Client: The target is a DUF2147 domain-containing protein from Rhodoferax.

Target sequence: MRPLNAVFLIALLAMSTTASAQNDAPTSSPASCPSPSQITPLHLYGLWRAEFEGQAQGATVLFERHPELSGSVSGGVNRNGAKALVAGDVDNGEFTLEESSDGQRITATWLGKVVENSCGKEIRGTWHKDSTQTSYPFVLRKVPGWQ

Starting minibinder: QIPPYSMDGYVKARLVFRQVRAAAEAEGLSDEEILALLREELPDLPEEVIRQMAEIIRRGEGNPDKDLREVWFAQ

Here is the predicted structure of the unmutated complex.
């Protein structure tokens, strides 16, 4: 009898409440450039620019912490005022993002990989639209921060 | 909370699926343990969907993320 569920969940919650008290980590240099396998949702939060091969119109994508899924991002994509919702994740450098105009029906999927040596700031892959079976290569580039 | 057939529902199911698959590989989970974890984390999914997810994990071959998507969108 191994109730993996309750014990694991409690340990995770306890870890996140107590572990934060001890975070004078050594200087992680701004020159620190995480590899694709080191990218987490924290690295994705913020504003990104999407360009699609063969299309003049790109998109702005904003990622934020997913309100219920700590391993995920949520946010929106904006194509010149046409807005859709997104949610997705990064797993060992593999980026998967679902797109929906109403948060229910998935209308498109982004499948990509974090680019080597981009410090987690560039993702490339293919955007797939369900309704037309159309696909386009994309590049996502993180917009440098302004305050 | 998260509706099972919403966009966020699929994202949750994929996250859980990957976590259980990783645990099964690392710890050698039995079929019963895989099913128990999936049922606990995804209590609103039909039992048939749970069994199909577990079968993908048990086989340990092919493209599991693609196989999950096919199971999900067959609903």

Consultant: Every structure and binding outcome here is a prediction, with no measured affinity behind it.

Client: What happens when the binder takes D8E and R18Q?

Consultant: It is predicted to bind much more weakly. In the binder's first helix, D8 originally hydrogen-bonds to target H66, while R18 forms a salt bridge with target D89, packs against D91 and hydrogen-bonds to T96. Glutamate lengthens one side chain and glutamine removes the other's charge. Either could matter, but the variant has no reliable placement to inspect. The starting design remains the current lead.

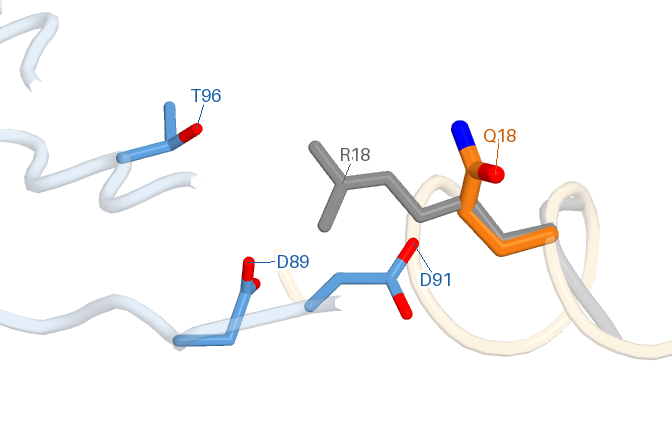
Binder R18Q, laid onto the earlier pose near target D89, D91 and T96, with the old side chain gray, the new one orange and target residues blue. Throughout, dashed lines are the polar contacts of just the one model drawn; the discussion ignores those that don't recur across predictions.

Client: How about E40R, R69L and F73L?

Consultant: Predicted affinity increases, and all three carry forward into the current lead. In the second helix, E40 only grazes target A6, whereas arginine packs against and hydrogen-bonds to target N5. In the fourth helix, R69L gives up a salt bridge to target E98 and a hydrogen bond to T109, leaving only faint contacts. F73L trades packing on target I106 for D130, and binder D8 gains packing against target H66. No single replacement can take the credit, but the R69 salt bridge appears dispensable here.

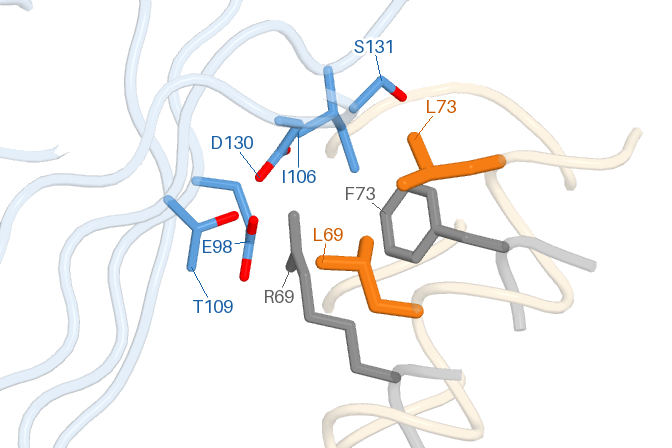
Binder R69L and F73L beside target E98, I106, T109, D130 and S131.

Client: What do D8G, E27Q and R40Y do to that design?

Consultant: The result is expected to be a much weaker binder, so the current lead stays. Glycine removes the side chain that meets target H66 and tends to destabilize helices. E27Q, also in the first helix, removes the charge paired with target R2, and R40Y replaces the arginine that meets target N5. With no dependable model of the complex, these remain possible causes.

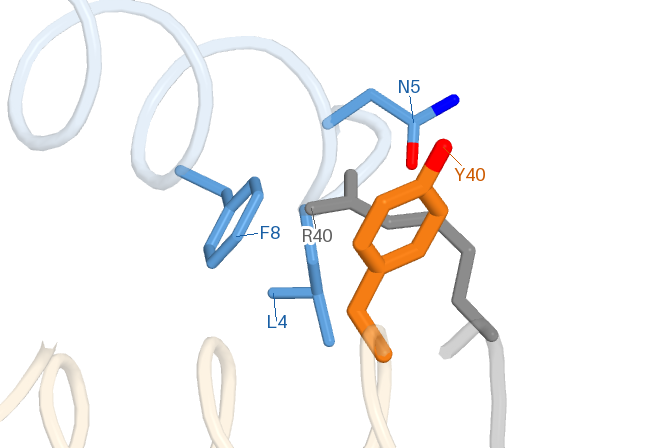
Binder R40Y near target L4, N5 and F8.

Client: And Q1E, D8N and R18Q?

Consultant: That design is predicted to bind far more weakly and is set aside. Binder Q1 brushes target E68, but glutamate makes no lasting contact. Asparagine at binder position 8 keeps the hydrogen bond to target H66 without the packing. R18Q loses both the salt bridge to target D89 and the hydrogen bond to T96. Losing that charge pair is a plausible cause, though it isn't isolated.

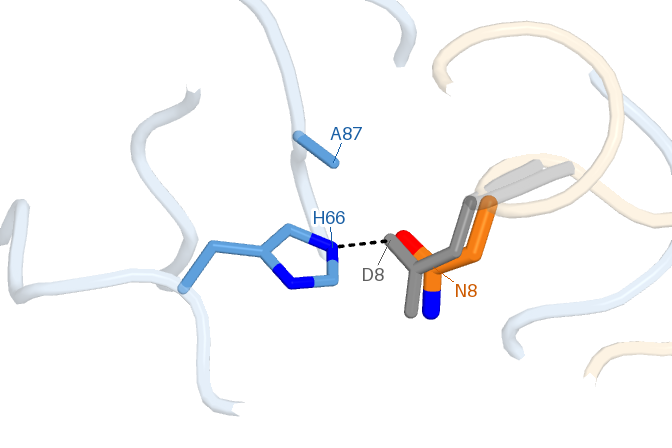
Binder D8N beside target H66 and A87.

Client: What about R14T alone?

Consultant: Predicted affinity decreases sharply, so R14 stays. From the binder's first helix, it forms salt bridges with D89 and E98 on the target's strands and packs against T96. Threonine is short, uncharged and less suited to a helix. The variant cannot be placed with confidence, but this lone replacement suggests that the acidic patch needs a long, positive side chain.

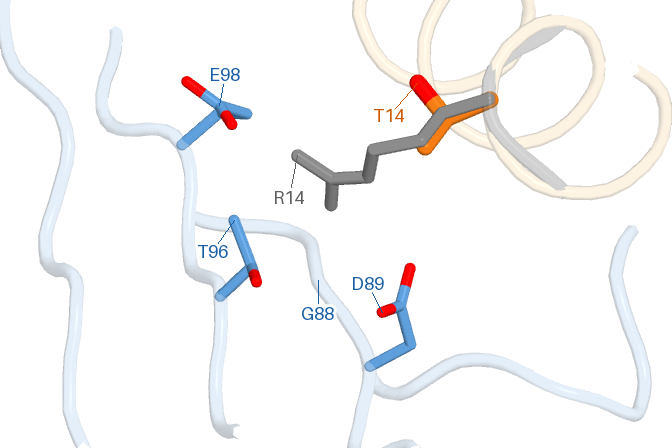
Binder R14T, laid onto the earlier pose near target G88, D89, T96 and E98.

Client: Suppose the binder has M7T, R14Q and L69I.

Consultant: It is expected to be a far weaker binder and is dropped. M7, early in the first helix, packs against target L85, V86, A87, E98, E99, S100 and I106, while its backbone hydrogen-bonds to those of target G103 and Q104. Threonine would fill less of that space, and R14Q removes the charge facing target D89 and E98. Binder L69 has only marginal contacts to lose. No trustworthy pose emerges to separate these effects.

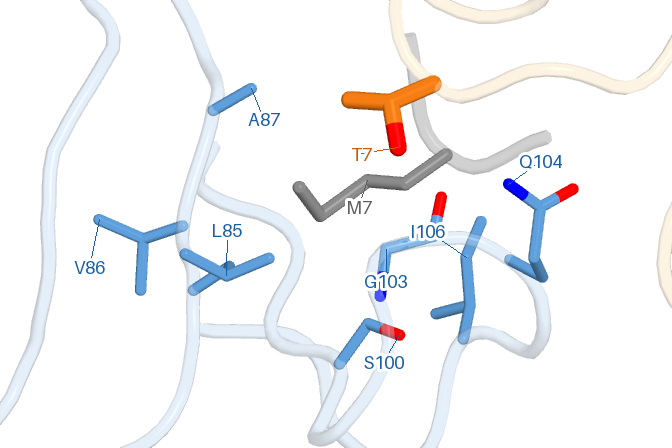
Binder M7T, laid onto the earlier pose among target L85, V86, A87, S100, G103, Q104 and I106.

Client: How does D8A with L15E fare?

Consultant: Predicted affinity decreases greatly, leaving the current lead in place. Alanine cannot make the side-chain hydrogen bond to target H66. Binder L15, in the first helix, rests against target D89, so glutamate there could set like charges side by side. Both explanations are inferences, since the variant's position on the target is uncertain.

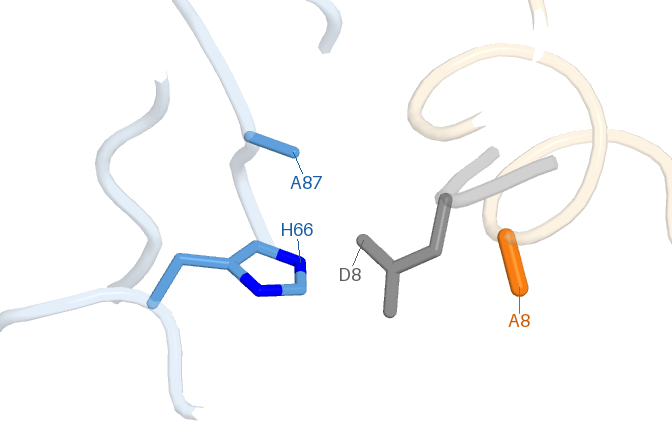
Binder D8A near target H66 and A87.

Client: What does P3L do?

Consultant: The binder is predicted to bind more tightly, and this becomes the current lead. P3, in the loop before the first helix, has no persistent target contact, and leucine just grazes target Q104. So light a touch hardly explains the gain. Removing proline's backbone constraint may let the loop settle better.

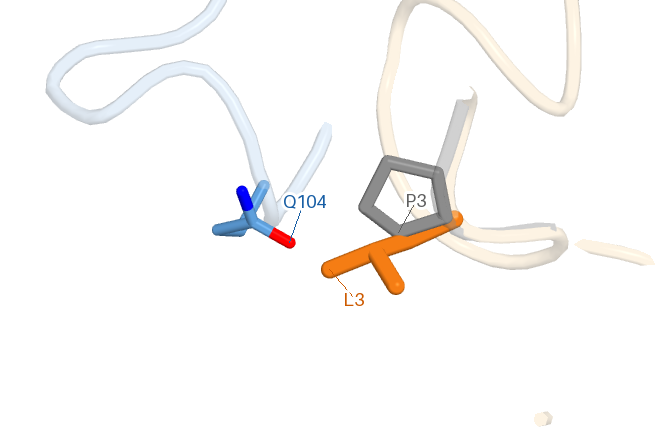
Binder P3L beside target Q104.

Client: And M7L by itself?

Consultant: This design is predicted to bind more weakly, so methionine stays. Leucine preserves the backbone hydrogen bonds to target G103 and Q104 and much of the packing. It gains packing on target G103 but loses E99 and I106. Methionine's longer, unbranched chain probably follows this surface better, which suggests that shape matters as well as hydrophobicity.

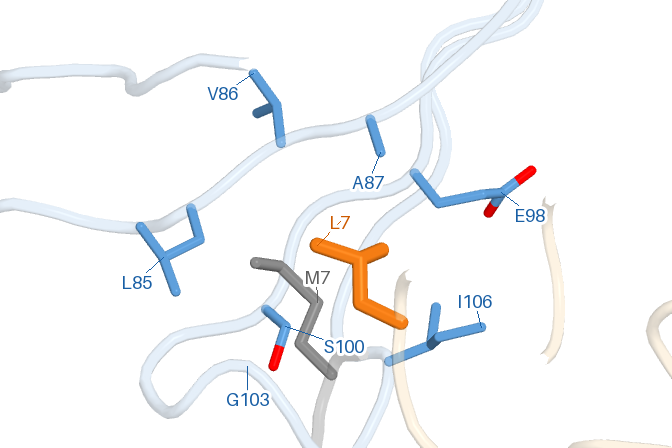
Binder M7L among target L85, V86, A87, E98, S100, G103 and I106.

Client: What if M7L comes with V11I and R18N?

Consultant: Predicted affinity decreases steeply, and none is kept. Binder L7 again misses target E99 and I106. V11I, a helical turn along, retains packing on target L69 and A87 and adds E98, while the binder's own L69 picks up target I106. R18N, however, loses its hold on target D89 and T96. That may explain the larger drop than with M7L alone, although V11I could contribute.

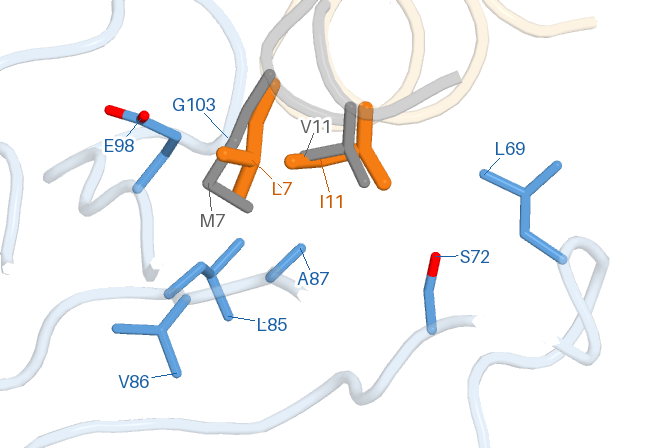
Binder M7L and V11I near target L69, S72, L85, V86, A87, E98 and G103.

Client: What comes of I2R, M7W and R14S?

Consultant: The design is expected to be a much weaker binder, and the current lead holds. I2, in the binder's opening loop, packs against target E68 and L69, and arginine changes its shape and charge. Tryptophan may be too bulky for the site M7 fills, and serine cannot reproduce R14's salt bridges. The modelled placement is too doubtful to show new contacts.

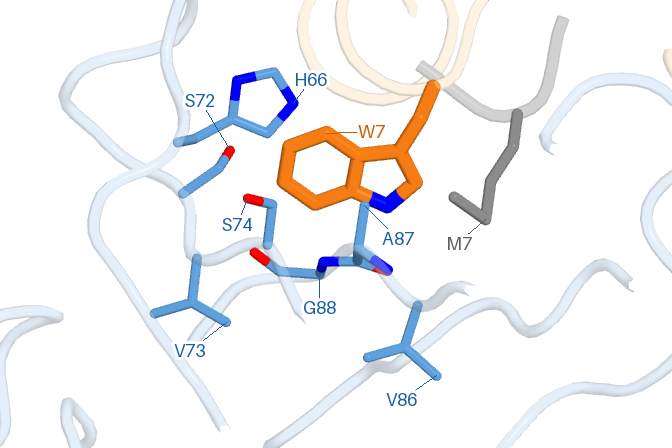
Binder M7W, laid onto the earlier pose near target H66, S72, V73, S74, V86, A87 and G88.

Client: How about F17L and D65E?

Consultant: Together they are expected to make a stronger binder, and both join the current lead. Position 17, in the binder's first helix, has no steady target contact with either residue. D65, in the fourth helix, also has none, while the longer glutamate just reaches target T96. Binder L69 now packs against target I106. The helices may sit together more favorably, but these modest contact changes don't settle the cause.

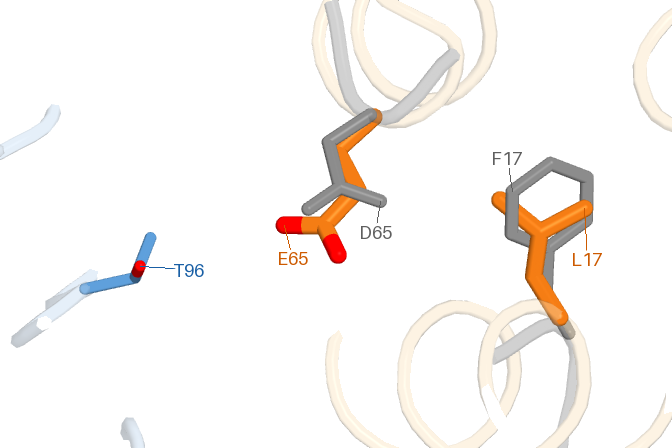
Binder D65E and F17L with target T96, the old binder laid onto the new pose.

Client: What about N63D?

Consultant: Predicted affinity is essentially unchanged, and the current lead keeps N63. This binder loop position makes no sustained target contact as asparagine or aspartate, so the added charge presumably has little to act on.

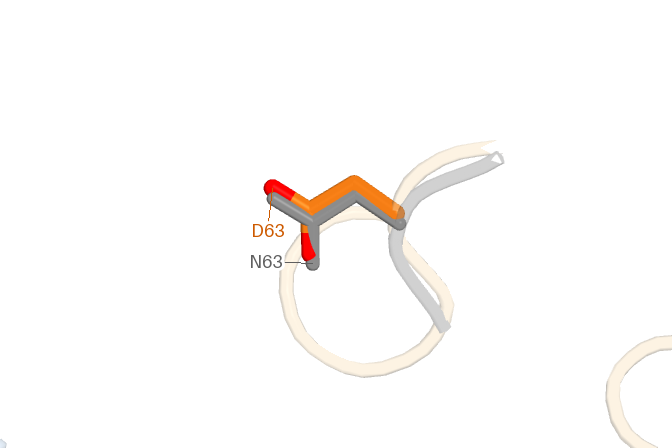
Binder N63D, with no target residue close enough to draw.

Client: And I2V, M7Y and R40W?

Consultant: That combination is predicted to bind much more weakly and is left behind. Binder V2 keeps packing on target E68 and adds a backbone hydrogen bond there, but loses target L69. Binder Y7 packs on target G103 and Q104, yet loses E98, E99 and the backbone bond to G103. R40W gives up a light touch on target L4. Binder V11 gains target G88 and E98, and binder W72 gains target I106, without making up the difference. The rigid ring at position 7 may fit poorly.

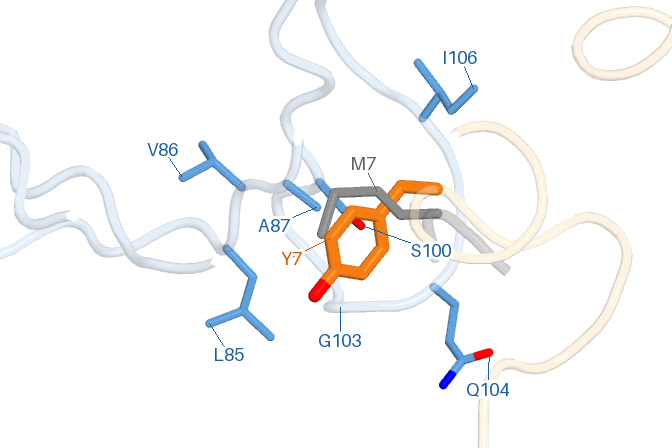
Binder M7Y among target L85, V86, A87, S100, G103, Q104 and I106.

Client: What happens with I2A, M7L and Q19S?

Consultant: Predicted affinity decreases, so the current lead stands. Alanine loses I2's packing on target E68 and L69, and binder Q1 loses its backbone hydrogen bond to target E68. M7L again gives up target E99 and I106, while binder position 19 has no regular contact either way. Since M7L alone lowers predicted affinity, the cost of I2A is unclear.

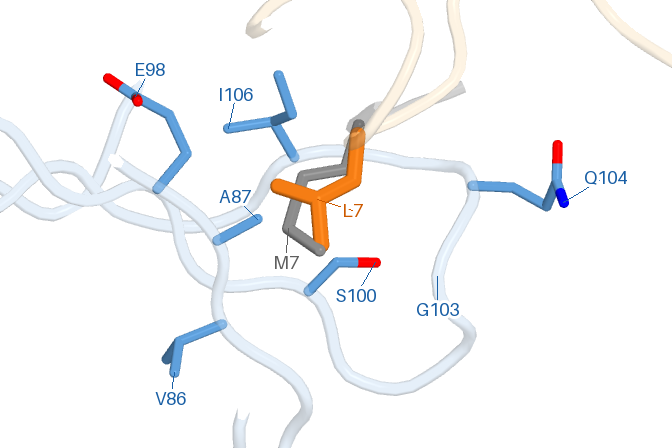
Binder M7L near target V86, A87, E98, S100, G103, Q104 and I106.

Client: What about Q1V, E27M and L73Q?

Consultant: This is expected to be a far weaker binder, and it is not carried forward. Binder V1 retains the backbone hydrogen bond to target E68. E27M loses a faint contact with target F8, and L73Q exchanges packing on target D130 for a hydrogen bond. These small shifts don't account well for so large a drop.

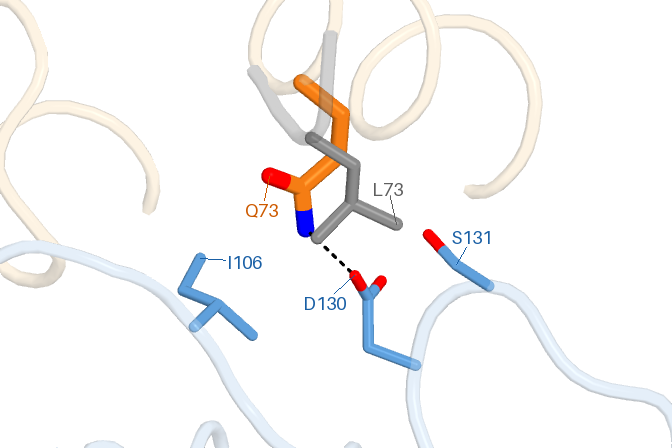
Binder L73Q beside target I106, D130 and S131.

Client: Which design is best overall?

Consultant: The one carrying P3L, F17L, E40R, D65E, R69L and F73L. It is predicted to bind much more tightly than the start, with a confidently modelled interface.

Final sequence: QILPYSMDGYVKARLVLRQVRAAAEAEGLSDEEILALLRRELPDLPEEVIRQMAEIIRRGEGNPEKDLLEVWLAQ

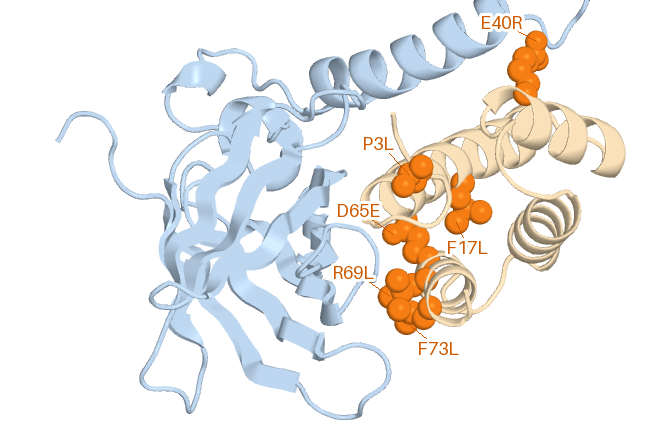
The whole final complex, with the target pale blue, the binder pale orange and side chains that differ from the start as orange spheres.

Client: What does this target want from a binder?

Consultant: The predictions favor an interface carried by the first helix. The clearest preferences are flexible, hydrophobic M7 against target L85 to A87, E98 to S100 and I106, and long, positive R14 bridging target D89 and E98. They also favor R18 facing target D89 and D8 hydrogen-bonding to target H66, though these are only replaced alongside other residues.

Around that core, binder I2 and V11 offer hydrophobic packing to target L69, and Y10 covers target E98 and I106. Binder L37, L69 and L73 rest on target L4, I106 and D130, respectively. The predicted gains come from the edges and leave the core residues intact. The predictions argue against branched or aromatic side chains at binder position 7, losing the positive charge at 14 or 18 and, more tentatively, replacing D8 or putting an acid at 15.